# Substitutions in a minibinder against glutaredoxin-2

The target is human mitochondrial glutaredoxin-2.

Target sequence: SAGWLDRAAGAAGAAAAAASGMESNTSSSLENLATAPVNQIQETISDNCVVIFSKTSCSYCTMAKKLFHDMNVNYKVVELDLLEYGNQFQDALYKMTGERTVPRIFVNGTFIGGATDTHRLHKEGKLLPLVHQCYLKKSKRKEFQ

Starting binder sequence: MSEELREILEEIKEVLREFKEKGEASDDMIERLKELRARLKKMEPSEEDKEKVNRMMFLLYSMTHDFKLGKGEEYLELIEEGVELFE

Here is the predicted structure of the unmutated complex.
């Protein structure tokens, strides 16, 4: 489950532990901060067949959502501009995918590109086979959550 | 399940039988599947059937989209299995 999204959207974390003797452990704390978004992204893309990292006003993001909606595939959206730590997630997505741009689209745990890349895969008949590898199986997994 | 859903599922089975007999799908068969998907989209299934109807619509979309690209036949077995989930 990606329950961290519910908590992250409402979390008022006091993240500035700058003074409390963190001098010797500063690199460890920074590594944990840099690693947490990656872990949360990995959890989300593992739990959901189709994941779109998006921003609410992004027209390319809307196009990608419509693509999956029209094929009757339930997709998970993470709206980075609504997250308290959205910039940190974009940084993690940059490390993972090579770009900070939205959308960042994952199918079956694998990055497949942005909106243009995804539409091209669909036009070439390469998108649906990727979705079929996971969608029907992952929808059944929700019965146990 | 509703009578409308049963009728749609039986028509899907009929198209699949015709495909197996002919060894290929015609444009007419693909258009019939598209119409059946549209009927599924307009009906209001029971809570029990909602996910199965959505899965069937996804499979029909896949078959009809990929068929125009020469790849739709690979979804036929999945469509048959999907019909069986309603039984």
């Amino acid at each position: 489950s990606a329950g961290w999204l519910d908590r992250a959207a409402g979390a008022a974390g006091a993240a500035a532990a700058a003074a409390s003797g963190m001098e010797s452990n500063t690199s460890s704390s920074l590594e944990n901060l840099a690693t947490a978004p990656v872990n949360q992204i990995q959890e989300t893309i593992s739990d959901n067949c189709v994941v779109i990292f998006s921003k609410t006003s992004c027209s390319y993001c809307t196009m990608a959502k419509k693509l999956f909606h029209d094929m009757n595939v339930n997709y998970k959206v993470v709206e980075l501009d609504l997250l308290e730590y959205g910039n940190q997630f974009q940084d993690a997505l940059y490390k993972m995918t090579g770009e900070r741009t939205v959308p960042r689209i994952f199918v079956n745990g694998t990055f497949i590109g942005g909106a243009t890349d995804t539409h091209r895969l669909h036009k070439e008949g390469k998108l649906l086979p990727l979705v079929h590898q996971c969608y029907l199986k992952k929808s059944k997994r929700k019965e146990f959550q | 399940m509703s009578e409308e859903l049963r009728e749609i599922l039986e028509e899907i089975k009929e198209v699949l039988r015709e495909f197996k007999e002919k060894g290929e799908a015609s444009d007419d068969m693909i258009e019939r599947l598209k119409e059946l998907r549209a009927r599924l989209k307009k009906m209001e299934p029971s809570e029990e059937d909602k996910e199965k109807v959505n899965r069937m619509m996804f499979l029909l979309y896949s078959m009809t989209h990929d068929f125009k690209l020469g790849k739709g036949e690979e979804y036929l077995e999945l469509i048959e299995e999907g019909v069986e989930l309603f039984e």

Every structure and binding outcome described here is computed, and none is measured.

## Variant 1

The combination p.Arg55Met/p.Met57Leu/p.Phe58Met/p.Tyr61Thr is predicted to weaken binding greatly. In helix 3 of the starting binder, Phe58 lies against target Met71, Val73, Leu128, Val131, His132 and Tyr135, while Tyr61 hydrogen-bonds to target His122. Binder Arg55 and Met57 touch target Leu136 and Asn72, respectively.

The variant cannot be placed reliably on the target. Stripping aromatic rings from a largely hydrophobic patch is a plausible cause, although no substitution is tested alone. The starting design remains the current lead.

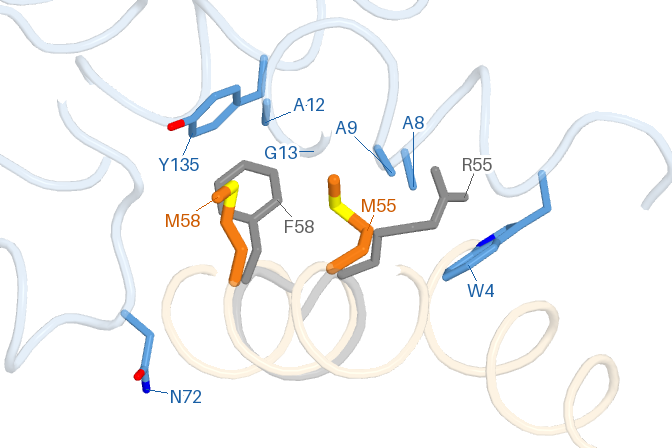
Substitutions p.Phe58Met/p.Arg55Met, with the old binder superposed on the new pose, old side chains gray, new ones orange, and target residues, including Trp4, Asn72 and Tyr135, blue. In every panel, a dashed line is a polar contact in that particular model; the text counts only contacts that most of the models share.

## Variant 2

With p.Met57Lys, the binder is predicted to bind more tightly, and it becomes the current lead. Like methionine, this helix 3 lysine rests against target Asn72, and nearby binder Leu59 gains contact with target Leu136. A long side chain with a charged tip may suit the polar surroundings better, but the contacts do not establish why.

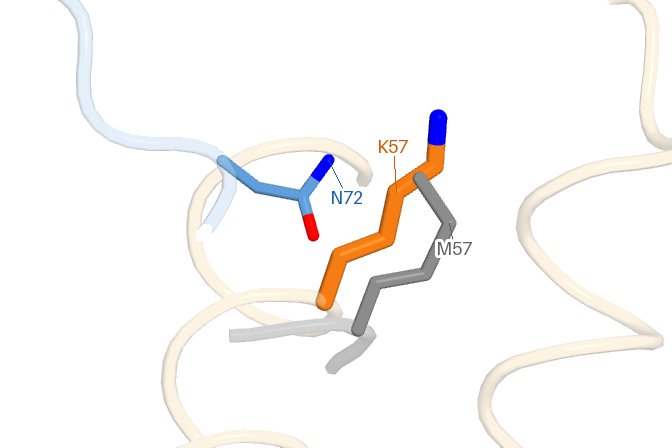
Substitution p.Met57Lys beside target Asn72.

## Variant 3

Substitution p.Gly82Arg is predicted to weaken binding sharply. The glycine, in binder helix 4, only grazes target His132 and Leu136. Arginine hydrogen-bonds to target His132 and lies against Tyr135. Meanwhile, target Leu136 loses binder Arg55, Phe58 and Leu59 as partners and gains Leu78. This rearrangement may cost more than the new bond supplies in this background. The lead is unchanged.

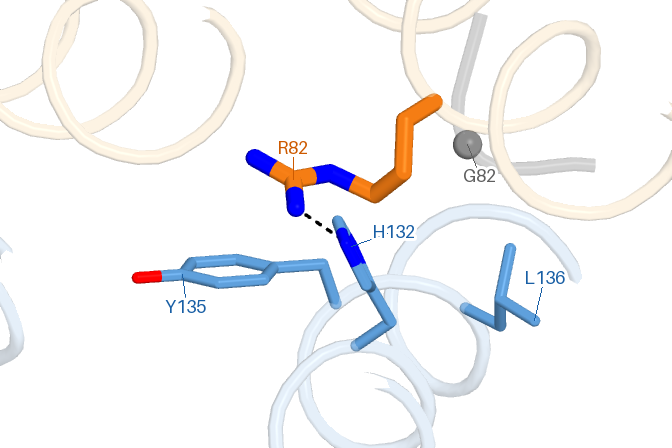
Substitution p.Gly82Arg with target His132, Tyr135 and Leu136.

## Variant 4

The loop substitution p.Tyr75Gln is predicted to strengthen binding. In the current lead, binder Tyr75 hydrogen-bonds to the backbone of target Gly125 and leans on Pro129, whereas glutamine scarcely reaches either.

Elsewhere, binder His65 and Lys71 gain hydrogen bonds to the backbones of target His122 and Glu124, respectively, and binder Ser62 settles against target His132, although some packing on target Met71 and Leu136 is lost. Removing the ring may let neighboring residues seat better. Gln75 joins Lys57 in the lead.

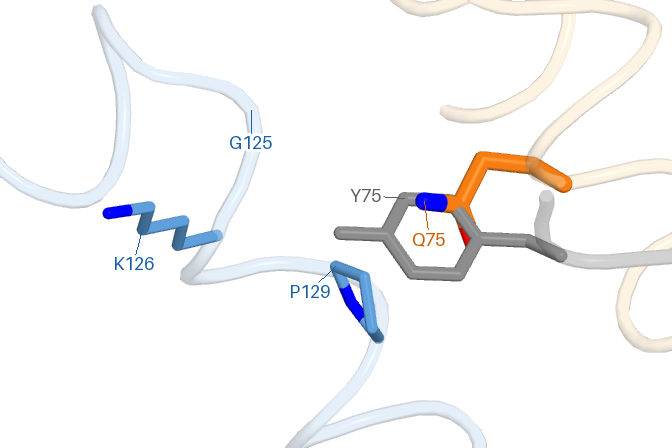
Substitution p.Tyr75Gln with target Gly125, Lys126 and Pro129.

## Variant 5

A binder carrying p.Glu11Gln/p.Asn54Gln/p.Glu73Met/p.Gly82Arg is predicted to bind far more weakly. Its positions 11, in helix 1, and 73, in a loop, make no lasting target contact, and Gln54 in helix 3 preserves the hydrogen bonds to target Asn72 and Asn74. Binder Arg82 meets target His132, while binder Leu78 and Glu81 lose their respective contacts with target Pro129 and Leu136. Disturbed helix 4 packing may be responsible, but the cause is not isolated. The set is dropped.

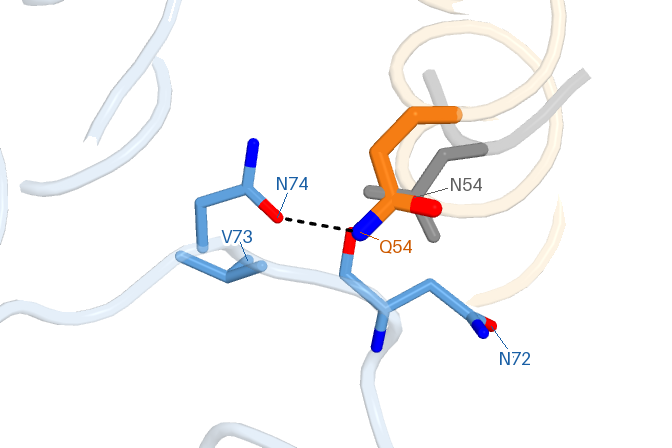
Substitution p.Asn54Gln with target Asn72, Val73 and Asn74.

## Variant 6

Substitution p.Gln75His leaves predicted binding about the same. The histidine ring restores the binder loop's packing against target Pro129, and binder Asn54 gains a hydrogen bond to target Tyr135. However, binder Ser62 and Lys71 lose their bonds to target His132 and Glu124. Gains and losses may cancel, and the lead keeps Gln75.

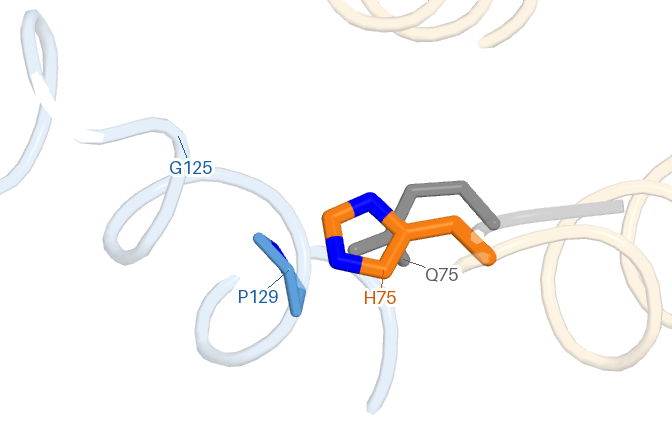
Substitution p.Gln75His with target Gly125 and Pro129.

## Variant 7

For p.Asn54Tyr/p.Arg55Val/p.Lys57Gln/p.Lys71His, predicted binding is essentially unchanged. Binder Tyr54 lies along target Asn72, Val73 and Asn74 without asparagine's hydrogen bonds, and binder His71 lacks lysine's bond to target Glu124. In apparent compensation, binder Gln57 hydrogen-bonds to target Asn72, Val55 reaches target Phe144, and Glu51 forms a salt bridge with target Lys138. None of the substitutions is carried forward.

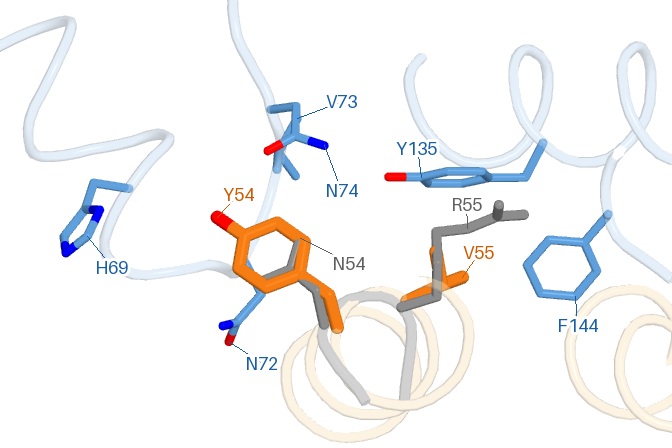
Substitutions p.Asn54Tyr/p.Arg55Val with target residues including Asn72, Asn74, Tyr135 and Phe144.

## Variant 8

The p.Asp27Glu/p.Lys71Leu/p.Glu73Met/p.Gln75His variant is predicted to bind about as tightly as the current lead, which stays. Binder positions 27, in helix 2, and 73 have no persistent target partner. In the binder loop, Leu71 exchanges the hydrogen bond to target Glu124 for packing against Gly125, and His75 meets target Pro129. As in variant 6, binder Ser62 loses target His132, perhaps offsetting the added packing.

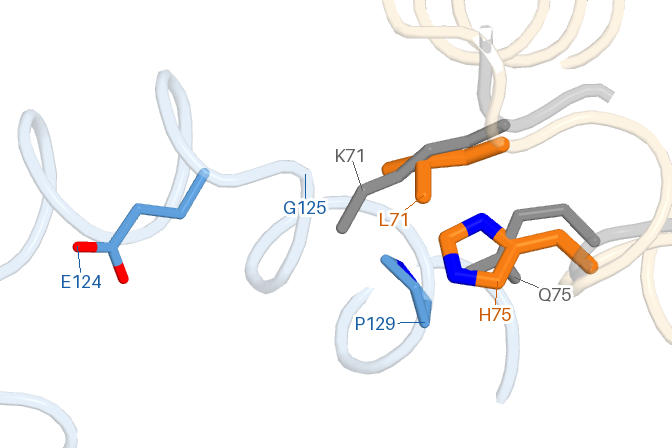
Substitutions p.Lys71Leu/p.Gln75His with target Glu124, Gly125 and Pro129.

## Variant 9

On its own, p.Asn54Gln has little effect on predicted binding and is not retained. Glutamine carries the same amide on a longer arm and still hydrogen-bonds to target Asn74 and the backbone of Asn72. This suggests that the loss in variant 5 involves its other substitutions.

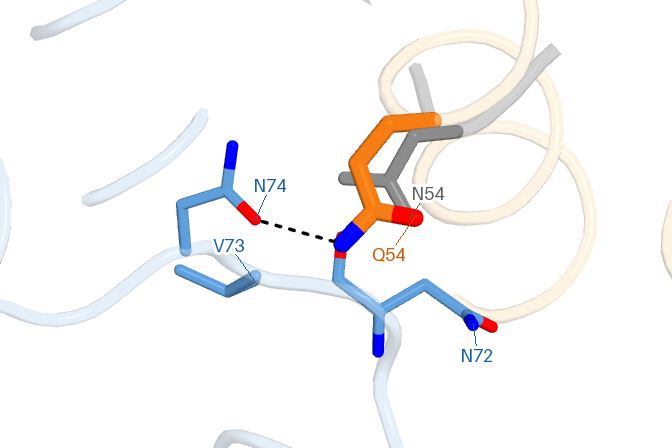
Substitution p.Asn54Gln beside target Asn72, Val73 and Asn74.

## Variant 10

Together, p.Tyr61Val/p.Ser62Gln/p.Leu69Tyr/p.Gln75Thr are predicted to weaken binding greatly. In the lead's helix 3, Tyr61 and Ser62 hydrogen-bond to target His122 and His132, respectively, while binder Leu69 and Gln75 only brush the target. Valine cannot replace tyrosine's ring or hydroxyl, and glutamine may crowd the space that serine occupies. These remain inferences, since the variant has no dependable modelled pose. The lead stands.

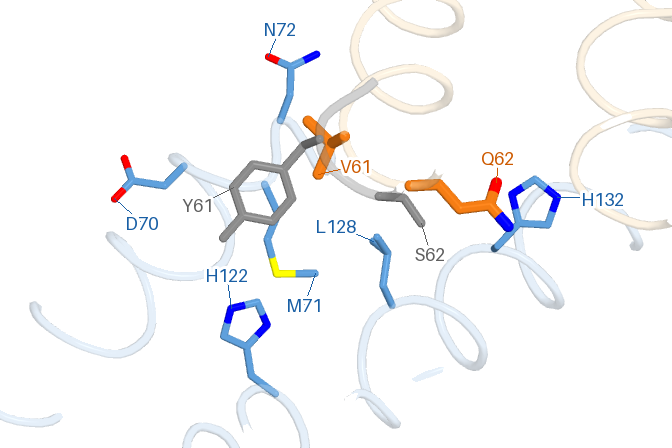
Substitutions p.Tyr61Val/p.Ser62Gln with target residues including Met71, His122, Leu128 and His132.

## Variant 11

With p.Arg37Tyr, the binder is predicted to bind much more weakly. Arg37 reaches from binder helix 2 to hydrogen-bond with target Asn72 and the backbone of Asp70. Tyrosine probably cannot reproduce the reach and multiple donors of arginine, and the binder's placement becomes uncertain. The lead keeps Arg37.

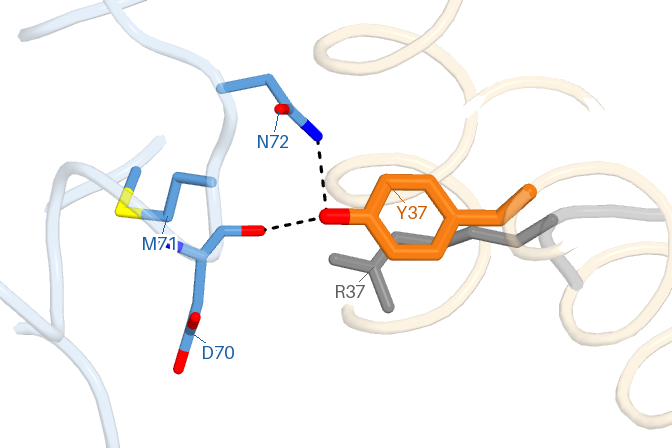
Substitution p.Arg37Tyr with target Asp70, Met71 and Asn72.

## Variant 12

Substitution p.His65Thr is predicted to weaken binding. In binder helix 3, His65 rests against target His122 and Leu128 and hydrogen-bonds to the His122 backbone. Threonine keeps only the Leu128 contact, apparently being too short to span both residues. His65 stays in the lead.

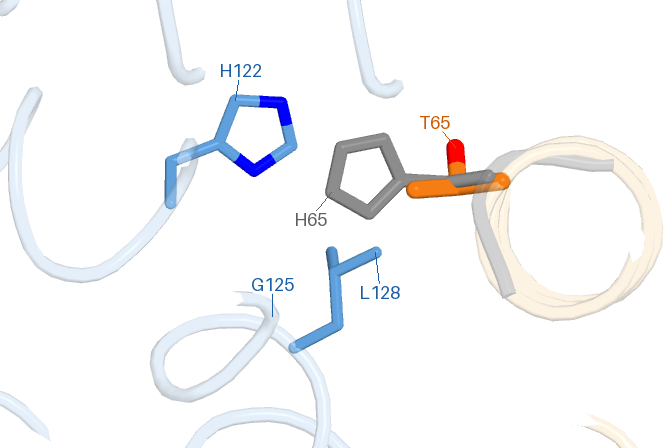
Substitution p.His65Thr with target His122, Gly125 and Leu128.

## Variant 13

The set p.Phe58Trp/p.Leu59Tyr/p.Tyr61Met/p.Lys71Val is predicted to weaken binding severely and is discarded. Tryptophan may be too large for the site of binder Phe58, among target Val73, Leu128 and Val131, and Tyr59 adds bulk where leucine only skims target His132. Binder Met61 and Val71 lack the groups that hydrogen-bond to target His122 and Glu124. With no trustworthy pose and several changes at once, the cause is unresolved.

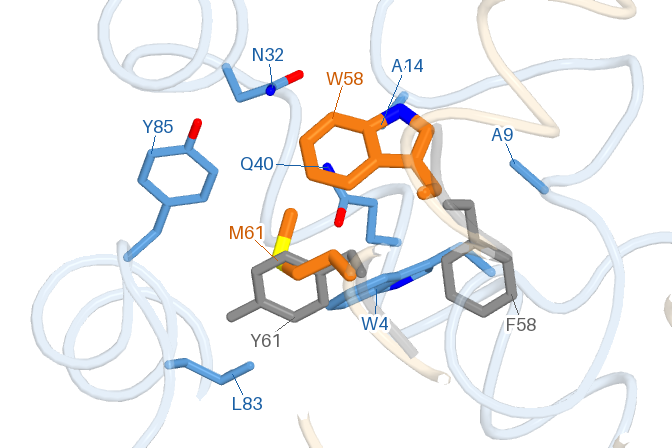
Substitutions p.Phe58Trp/p.Tyr61Met, with the old binder superposed on the new pose and target residues including Trp4, Asn32, Gln40, Leu83 and Tyr85.

## Variant 14

The combination p.Asp28Glu/p.Asp66Leu/p.Gln75His/p.Gly82Arg is predicted to strengthen binding slightly, and the whole set enters the current lead. Binder position 28, in helix 2, still has no stable target contact. Leu66 in binder helix 3 reaches target Gly125, which aspartate does not, and binder His75 lies against target Pro129.

Binder Arg82 hydrogen-bonds to target His132 and stretches across Tyr135 and Leu136. It lacks that Leu136 contact in variants 3 and 5, both predicted to bind far more weakly. Its effect therefore seems to depend on its neighbors, and no single substitution can be credited here.

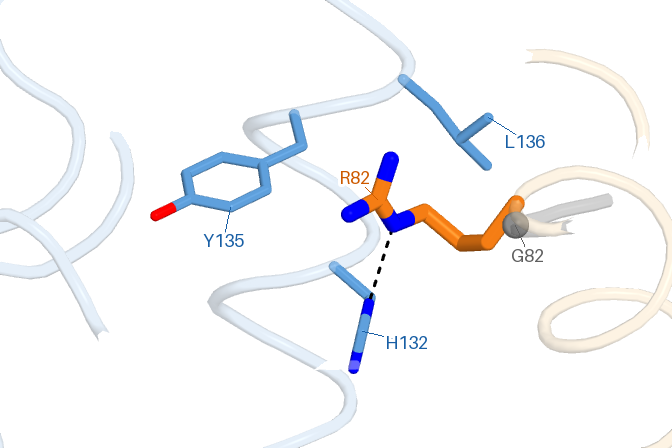
Substitution p.Gly82Arg beside target His132, Tyr135 and Leu136.

## Variant 15

The p.Asn54Gln/p.His65Gly/p.Leu78Thr/p.Leu85Tyr variant is predicted to bind far more weakly. Binder Gln54 keeps the amide hydrogen bonds, but Gly65 loses target His122 and may destabilize its own helix. In binder helix 4, Thr78 retains target His132 while giving up Pro129, Gln133 and Leu136, and Tyr85 trades target Leu136 and Ser139 for Lys138. The pose shifts, plausibly because several supports disappear together. The lead is unchanged.

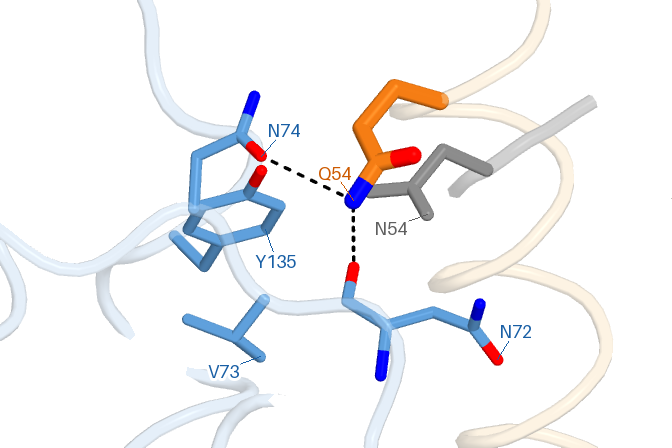
Substitution p.Asn54Gln with target Asn72, Val73, Asn74 and Tyr135.

## Variant 16

Predicted binding holds about steady with p.Asn54His. The ring nitrogens offer chemistry similar to that of the amide, preserving the hydrogen bonds to target Asn74 and the backbone of Asn72. The lead keeps Asn54.

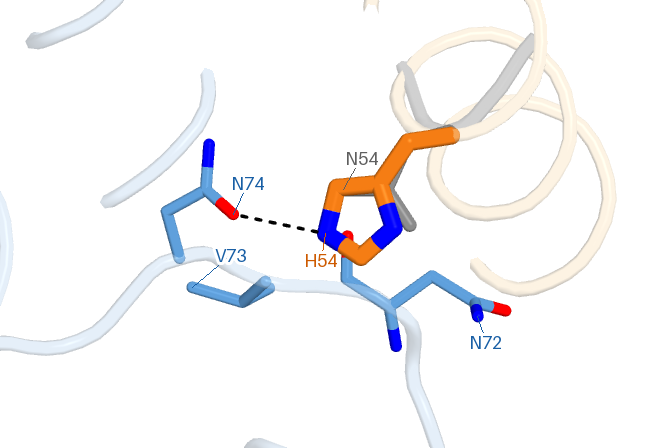
Substitution p.Asn54His with target Asn72, Val73 and Asn74.

## The final design and the target's preferences

The best design is variant 14, which is predicted to bind far more tightly than the starting binder and differs from it by p.Asp28Glu/p.Met57Lys/p.Asp66Leu/p.Tyr75His/p.Gly82Arg.

Final binder sequence: MSEELREILEEIKEVLREFKEKGEASDEMIERLKELRARLKKMEPSEEDKEKVNRMKFLLYSMTHLFKLGKGEEHLELIEERVELFE

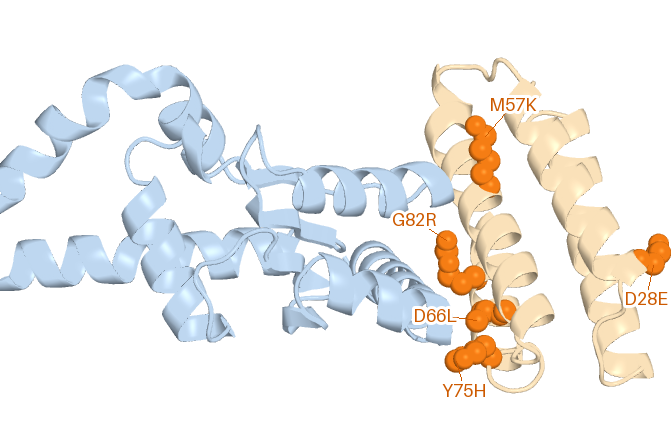
The final complex, with the target pale blue, the binder pale orange, and side chains that differ from the start as orange spheres.

The predictions favor an aromatic center on binder helix 3, with Phe58 on the hydrophobic patch around target Leu128, and Tyr61 and His65 hydrogen-bonding to target His122. Beside them, small, polar Ser62 meets target His132, while Leu78 and Leu85 of binder helix 4 cover target Leu136. Of these, only His65 is tested alone.

Around target Asp70 to Asn74, the predictions favor polar binder side chains: arginine at 37, lysine over methionine at 57, and asparagine, glutamine or histidine at 54. In the binder loop, glutamine or histidine is preferred to tyrosine at 75, and position 71 appears tolerant. Binder Arg82 is favored only in the company of Glu28, Leu66 and His75.

The changes to avoid in the binder, according to the predictions, are tyrosine at 37, a short side chain at 65, Arg82 on its own, and combined replacements that remove Phe58 or Tyr61.